Target, heat shock protein HSP20 from Syntrophoarchaeum: MVDLPEEVFTTPPRDPIVDLFLADGEIHVTCELLGVDEESIHVCVKERTLVIHATGGMDIHTREIWLPVPVETDEIKKHYKNGVLEIILKQRSS

Starting nanobody, numbered sequentially: QVQLQESGGGLVQAGGSLRLSCAASGNTLSSRNDGWYRQAPGKEREFVAAIDIGGIKMYADSVKGRFTISRDNAKNTVYLQMNSLKPEDTAVYYCASGDDDYWGQGTQVTVSS

The predicted pose of the binder on its target:
Amino acid sequence: MVDLPEEVFTTPPRDPIVDLFLADGEIHVTCELLGVDEESIHVCVKERTLVIHATGGMDIHTREIWLPVPVETDEIKKHYKNGVLEIILKQRSS
Amino acid sequence: QVQLQESGGGLVQAGGSLRLSCAASGNTLSSRNDGWYRQAPGKEREFVAAIDIGGIKMYADSVKGRFTISRDNAKNTVYLQMNSLKPEDTAVYYCASGDDDYWGQGTQVTVSS
């Protein structure tokens, strides 16, 4: 019988959630990134793809998120807290 | 080559609903990212909603909760369900595929008070 400690956690794991919205010329991306070392998180943009690379122990975590608008690649802000990575990108004017 | 044709636009009163369709020919919708964009008179074209190849849906903050994007691969068609329409939603709506590689001709949506 599987140990019931999982039932004392408030919610079973959900599918990884990626949320993206655009407001005021900024693209806000929120993504679950569990089990990684915060200092290992690397974020870059290649063309229209946001690439997130991180490690946790011996595991390698890569996320690729398509961007619906072009963004400035030099102005990437990130914040990681409680297993959630928030990324703020600036929409490129053209 | 992909050709896109929007339909479903029109005049609607505030609070109303419309469903836009973007029919594709040339067989690539299931392998491409698709989106809806809009342009009001005197404004730059802006992002409205998108669905990526993996099915992740994305929305502009101004339409989140009111608009829903969906895709029917069997019909090679992308939809935008627009509910609770406001006068500020008035624009020409364009569908696009790829990294802005293919665009439709646009369909007018006008929301009156």

All structures, and every gain, loss or tie in binding, are computed rather than measured.

## D99E

Problem: The binder's D99, in CDR3, rests against target R48, hydrogen-bonds to W66 and lies near the like-charged E47. With D99E, does predicted binding go up, down or stay flat?

Solution: Down. E99 keeps the R48 and W66 contacts and is no longer close to E47, so the contacts leave the loss unexplained.

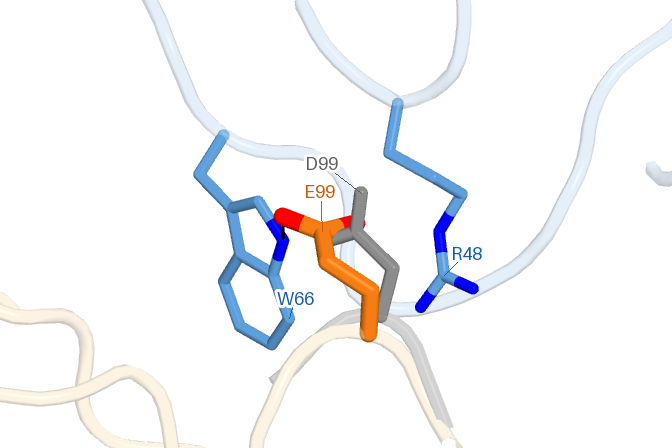
D99E by target R48 and W66, with the old side chain gray, the new one orange and target residues blue. In every panel, a dashed line is a polar contact in that particular model; only those that persist from model to model count as bonds in the text.

## D99N

Problem: Only mutants with better predicted binding make the cut. Does D99N, at the same site beside target E47, R48 and W66, qualify?

Solution: It qualifies and becomes the current lead. N99 keeps the R48 and W66 contacts. Asparagine probably relieves repulsion from E47 while preserving aspartate's short reach.

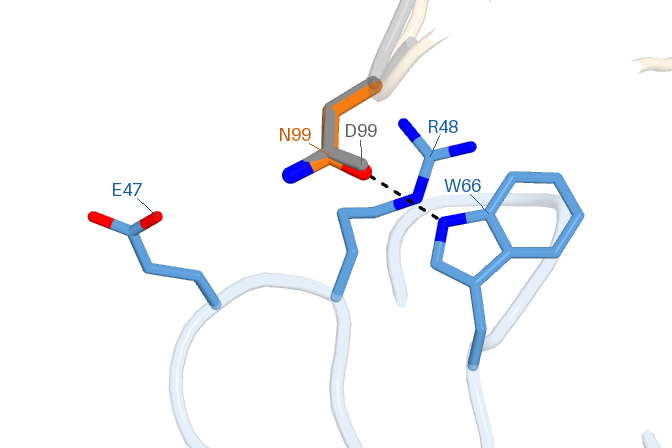
D99N by target E47, R48 and W66.

## D52F

Problem: D52, in the binder's CDR2, lies against target W66. Is D52F predicted to be beneficial, detrimental or neutral?

Solution: Neutral, so it is not kept. F52 touches target L20, W66 and P68, and as the pose shifts, binder A50 and M58 gain contacts. But M58 leaves W66, and binder D61 and K64 lose their bonds to target L22 and D19. Gains and losses seem to cancel.

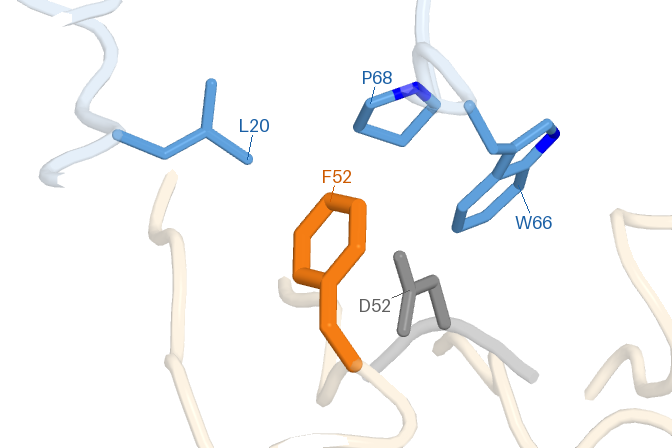
D52F by target L20, W66 and P68.

## G98L

Problem: The binder's G98, in CDR3, only grazes target W66. In your view, does G98L make the modelled binder stick better?

Solution: No, predicted binding is far worse, even though L98 packs against W66. The loop may depend on glycine's small size or backbone freedom.

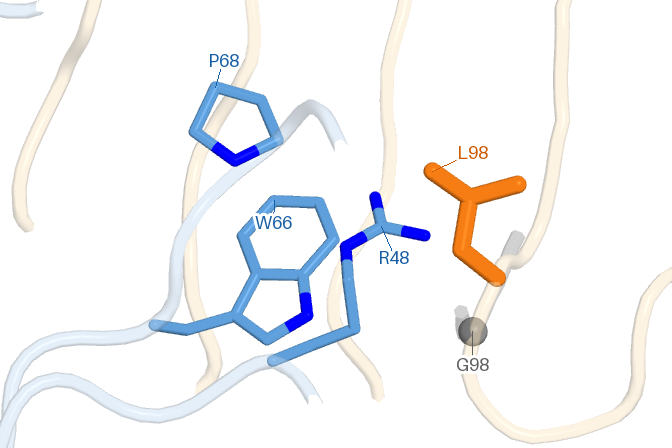
G98L by target R48, W66 and P68.

## M58L

Problem: M58, in the binder's CDR2, nestles against target L20, W66 and P68. Relative to the current lead, would M58L be expected to raise or lower binding?

Solution: Lower it, most likely by a wide margin. L58 keeps L20 and P68 but loses W66. Methionine's long, flexible, unbranched chain seems to fit this hydrophobic patch better.

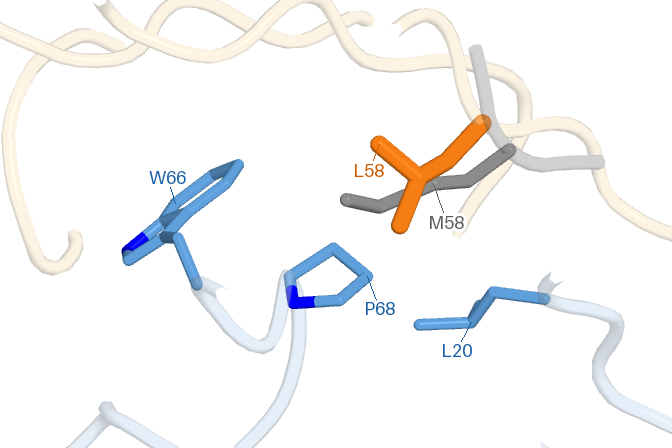
M58L by target L20, W66 and P68.

## Y59N and G98R

Problem: The binder's Y59, in CDR2, makes a backbone hydrogen bond with target L22, while G98 brushes W66. With Y59N and G98R together, is predicted binding up, down or flat?

Solution: Far down. The pose shifts, N59 keeps the backbone bond, and R98 finds no stable contact. Losing glycine may matter again, but the two effects cannot be separated.

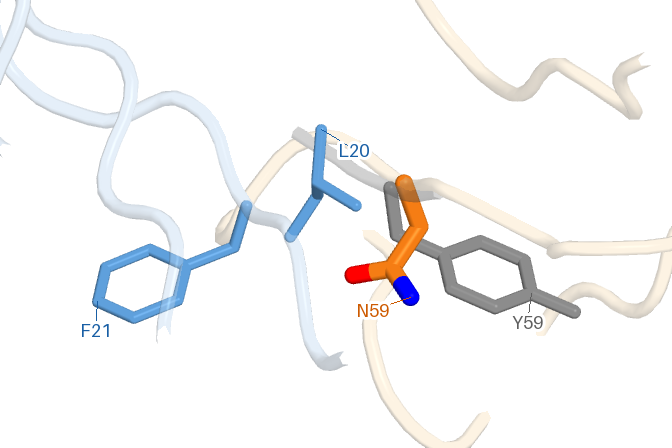
Y59N by target L20 and F21.

## G98Y

Problem: G98Y puts an aromatic ring where the binder's glycine skims target W66. If the budget covers only predicted improvements, does it qualify?

Solution: It doesn't; modelled binding falls. Y98 makes no lasting target contact, so it probably sacrifices glycine's flexibility for nothing.

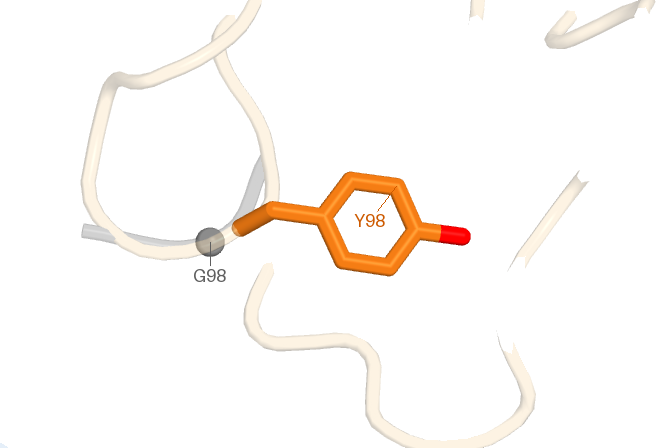
G98Y, with no target residue close enough to draw.

## G98D

Problem: G98D gives the same binder position near target W66 a short acidic side chain. Which label fits the prediction: beneficial, detrimental or neutral?

Solution: Detrimental. D98 has no steady partner on the target. Aliphatic, aromatic and acidic replacements all lose ground, suggesting that glycine itself is what suits this loop.

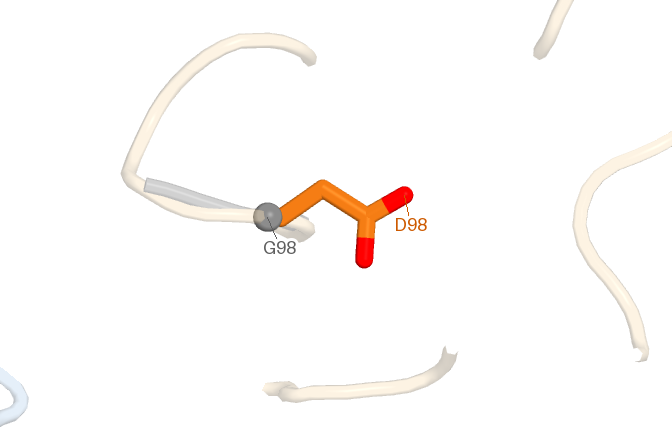
G98D, with no target residue close enough to draw.

## M58Y

Problem: Does M58Y, at the binder position touching target L20, W66 and P68, give a tighter predicted hold?

Solution: No, a far weaker one. Y58 touches all three, but binder D61 loses its backbone hydrogen bond with target L22, and K64 its salt bridge with D19. Like leucine, the ring probably cannot adapt to this site as methionine does.

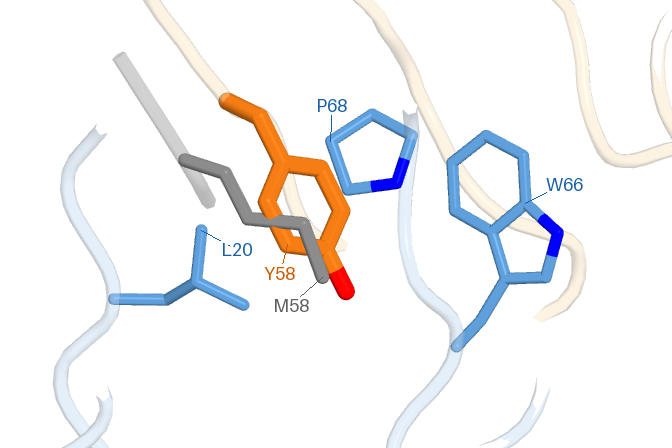
M58Y by target L20, W66 and P68.

## I56W

Problem: In the current lead, CDR2 residue I56 lightly touches target V18. Would I56W be expected to raise or lower binding?

Solution: Lower it, most likely. W56 settles into no consistent contact, perhaps because its ring is too bulky to sit against V18.

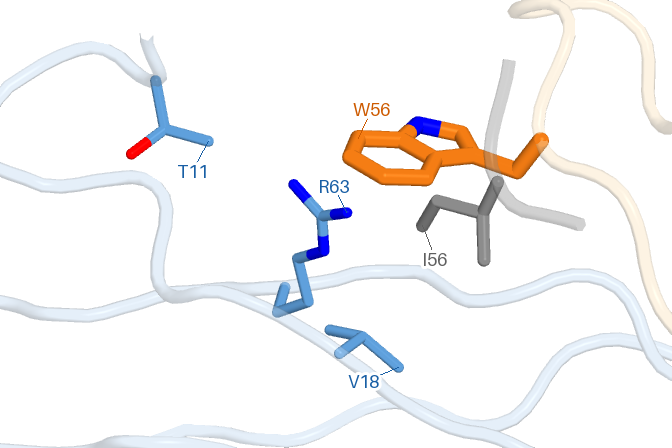
I56W by target T11, V18 and R63.

## N33V and I56P

Problem: The binder's N33, in CDR1, leans on target W66, and I56 grazes V18. Do N33V and I56P together send predicted binding up, down or nowhere?

Solution: Far down, with no reliable pose from which to read contacts. Branched valine may fit poorly beside W66, or proline may distort CDR2; neither can be singled out.

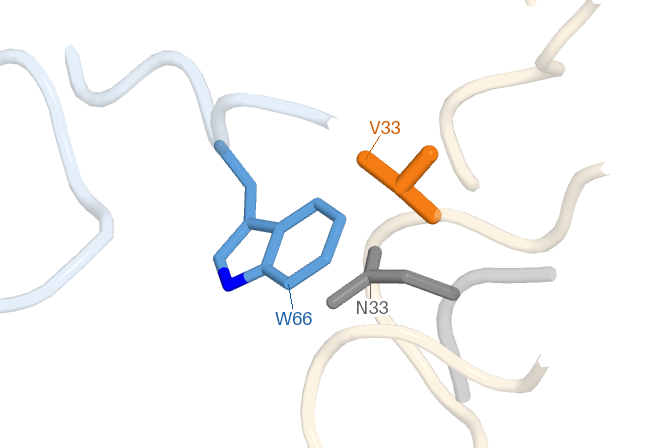
N33V by target W66.

## K57L and D100Q

Problem: The binder's K57, in CDR2, has no stable target contact, while D100, in CDR3, forms a salt bridge with target R48. Does combining K57L and D100Q qualify as a predicted improvement?

Solution: It does, and both join D99N in the current lead. L57 brushes target L20, and Q100 hydrogen-bonds to R48. A little hydrophobic contact or a better-placed polar partner could help, but neither substitution is tested alone.

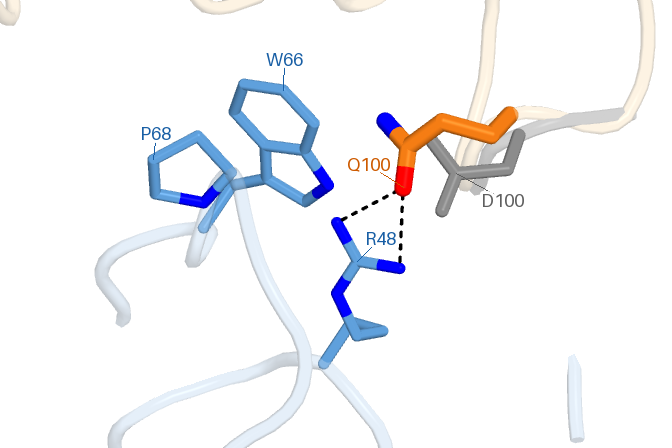
D100Q by target R48, W66 and P68, with the old binder laid onto the new pose.

## N33Y

Problem: N33Y enlarges the binder's CDR1 residue that lies against target W66. Is the predicted effect beneficial, detrimental or neutral?

Solution: Strongly detrimental. No trustworthy pose emerges, so the cause is uncertain, but the spot beside W66 may suit a compact polar residue.

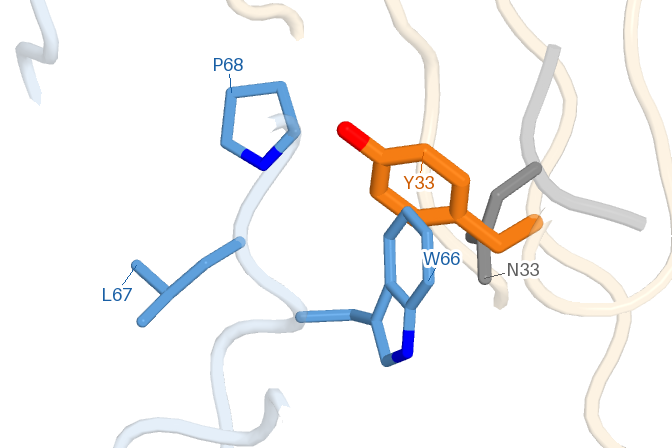
N33Y by target W66, L67 and P68.

## I56L

Problem: The current lead's I56 now packs against target V18. Would you expect I56L to make the binder stick better?

Solution: Yes, predicted binding improves, and this mutant becomes the current lead. L56 still meets V18, while binder D61 loses contact with target F21. The contacts do not explain the gain; leucine may simply offer a better shape at the same size.

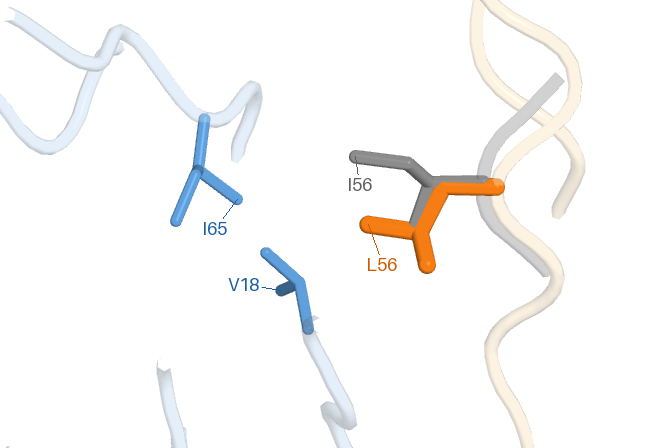
I56L by target V18 and I65.

## D101E

Problem: D101, in the binder's CDR3, makes no regular contact with the target. Against the current lead, should D101E raise or lower predicted binding?

Solution: Neither; it likely leaves binding about unchanged and is not kept. E101 carries the same charge and likewise finds no partner.

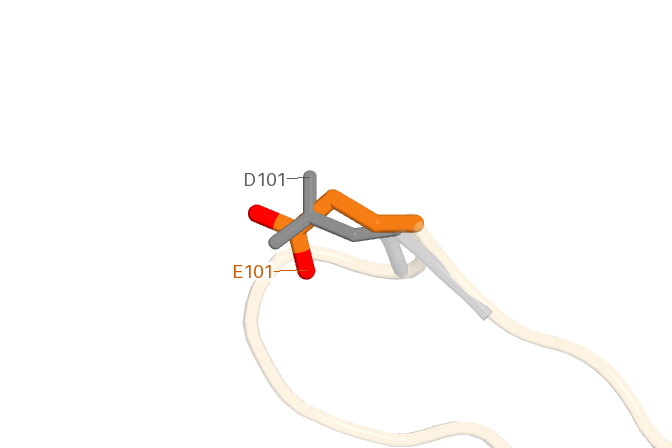
D101E, with no target residue close enough to draw.

## S31T

Problem: S31, in the binder's CDR1, has no persistent target contact. With S31T, is predicted binding up, down or flat?

Solution: Flat, so S31 stays. T31 does not engage the target either, which probably leaves its extra methyl group little to affect.

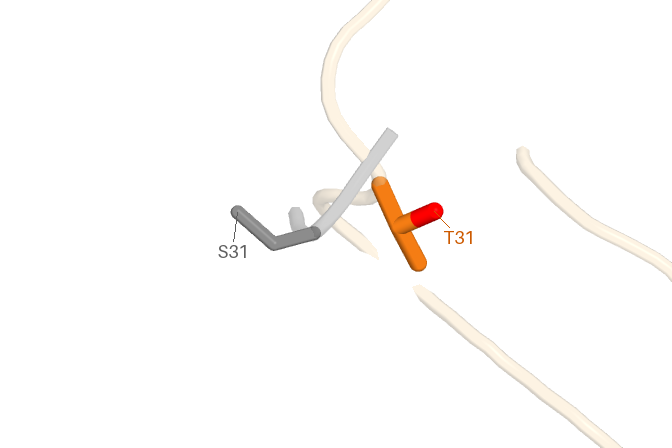
S31T, with no target residue close enough to draw.

## What the target favors

The best design carries I56L, K57L, D99N and D100Q. It is predicted to bind far better than the start, with a confidently modelled interface.

Final sequence: QVQLQESGGGLVQAGGSLRLSCAASGNTLSSRNDGWYRQAPGKEREFVAAIDIGGLLMYADSVKGRFTISRDNAKNTVYLQMNSLKPEDTAVYYCASGNQDYWGQGTQVTVSS

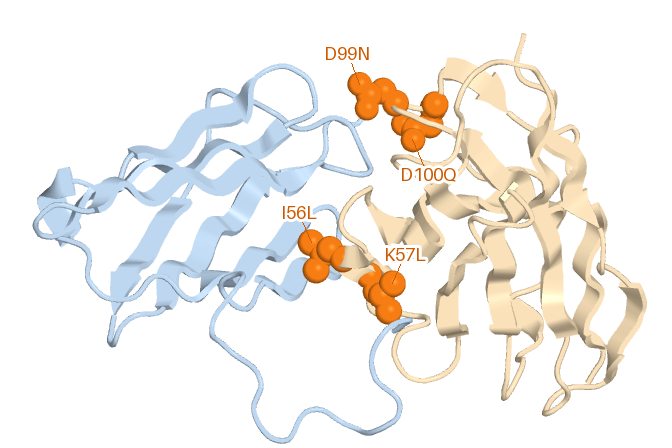
The final complex, with the target pale blue, the binder pale orange and side chains that differ from the start as orange spheres.

The predictions favor close coverage of the target's hydrophobic patch. Binder N33, A50, D52 and M58 surround W66, with flexible M58 also reaching L20 and P68. Framework F47 covers target L22, P68 and V69, and leucine at binder position 56 suits V18.

Polar anchors complete the interface: binder Y37 bonds to the backbone of P68, Y59 and D61 pair with the backbone of L22, and K64 bridges to D19. Near target E47 and R48, the predictions favor short, neutral asparagine at binder position 99. Glutamine at 100 is favored together with leucine at 57.

They argue against replacing binder G98 or M58, and against tyrosine at 33, tryptophan at 56 or an acid at 99. Extra contact alone is not enough, as positions 52 and 98 show, and conservative changes at positions that miss the target bring no predicted gain.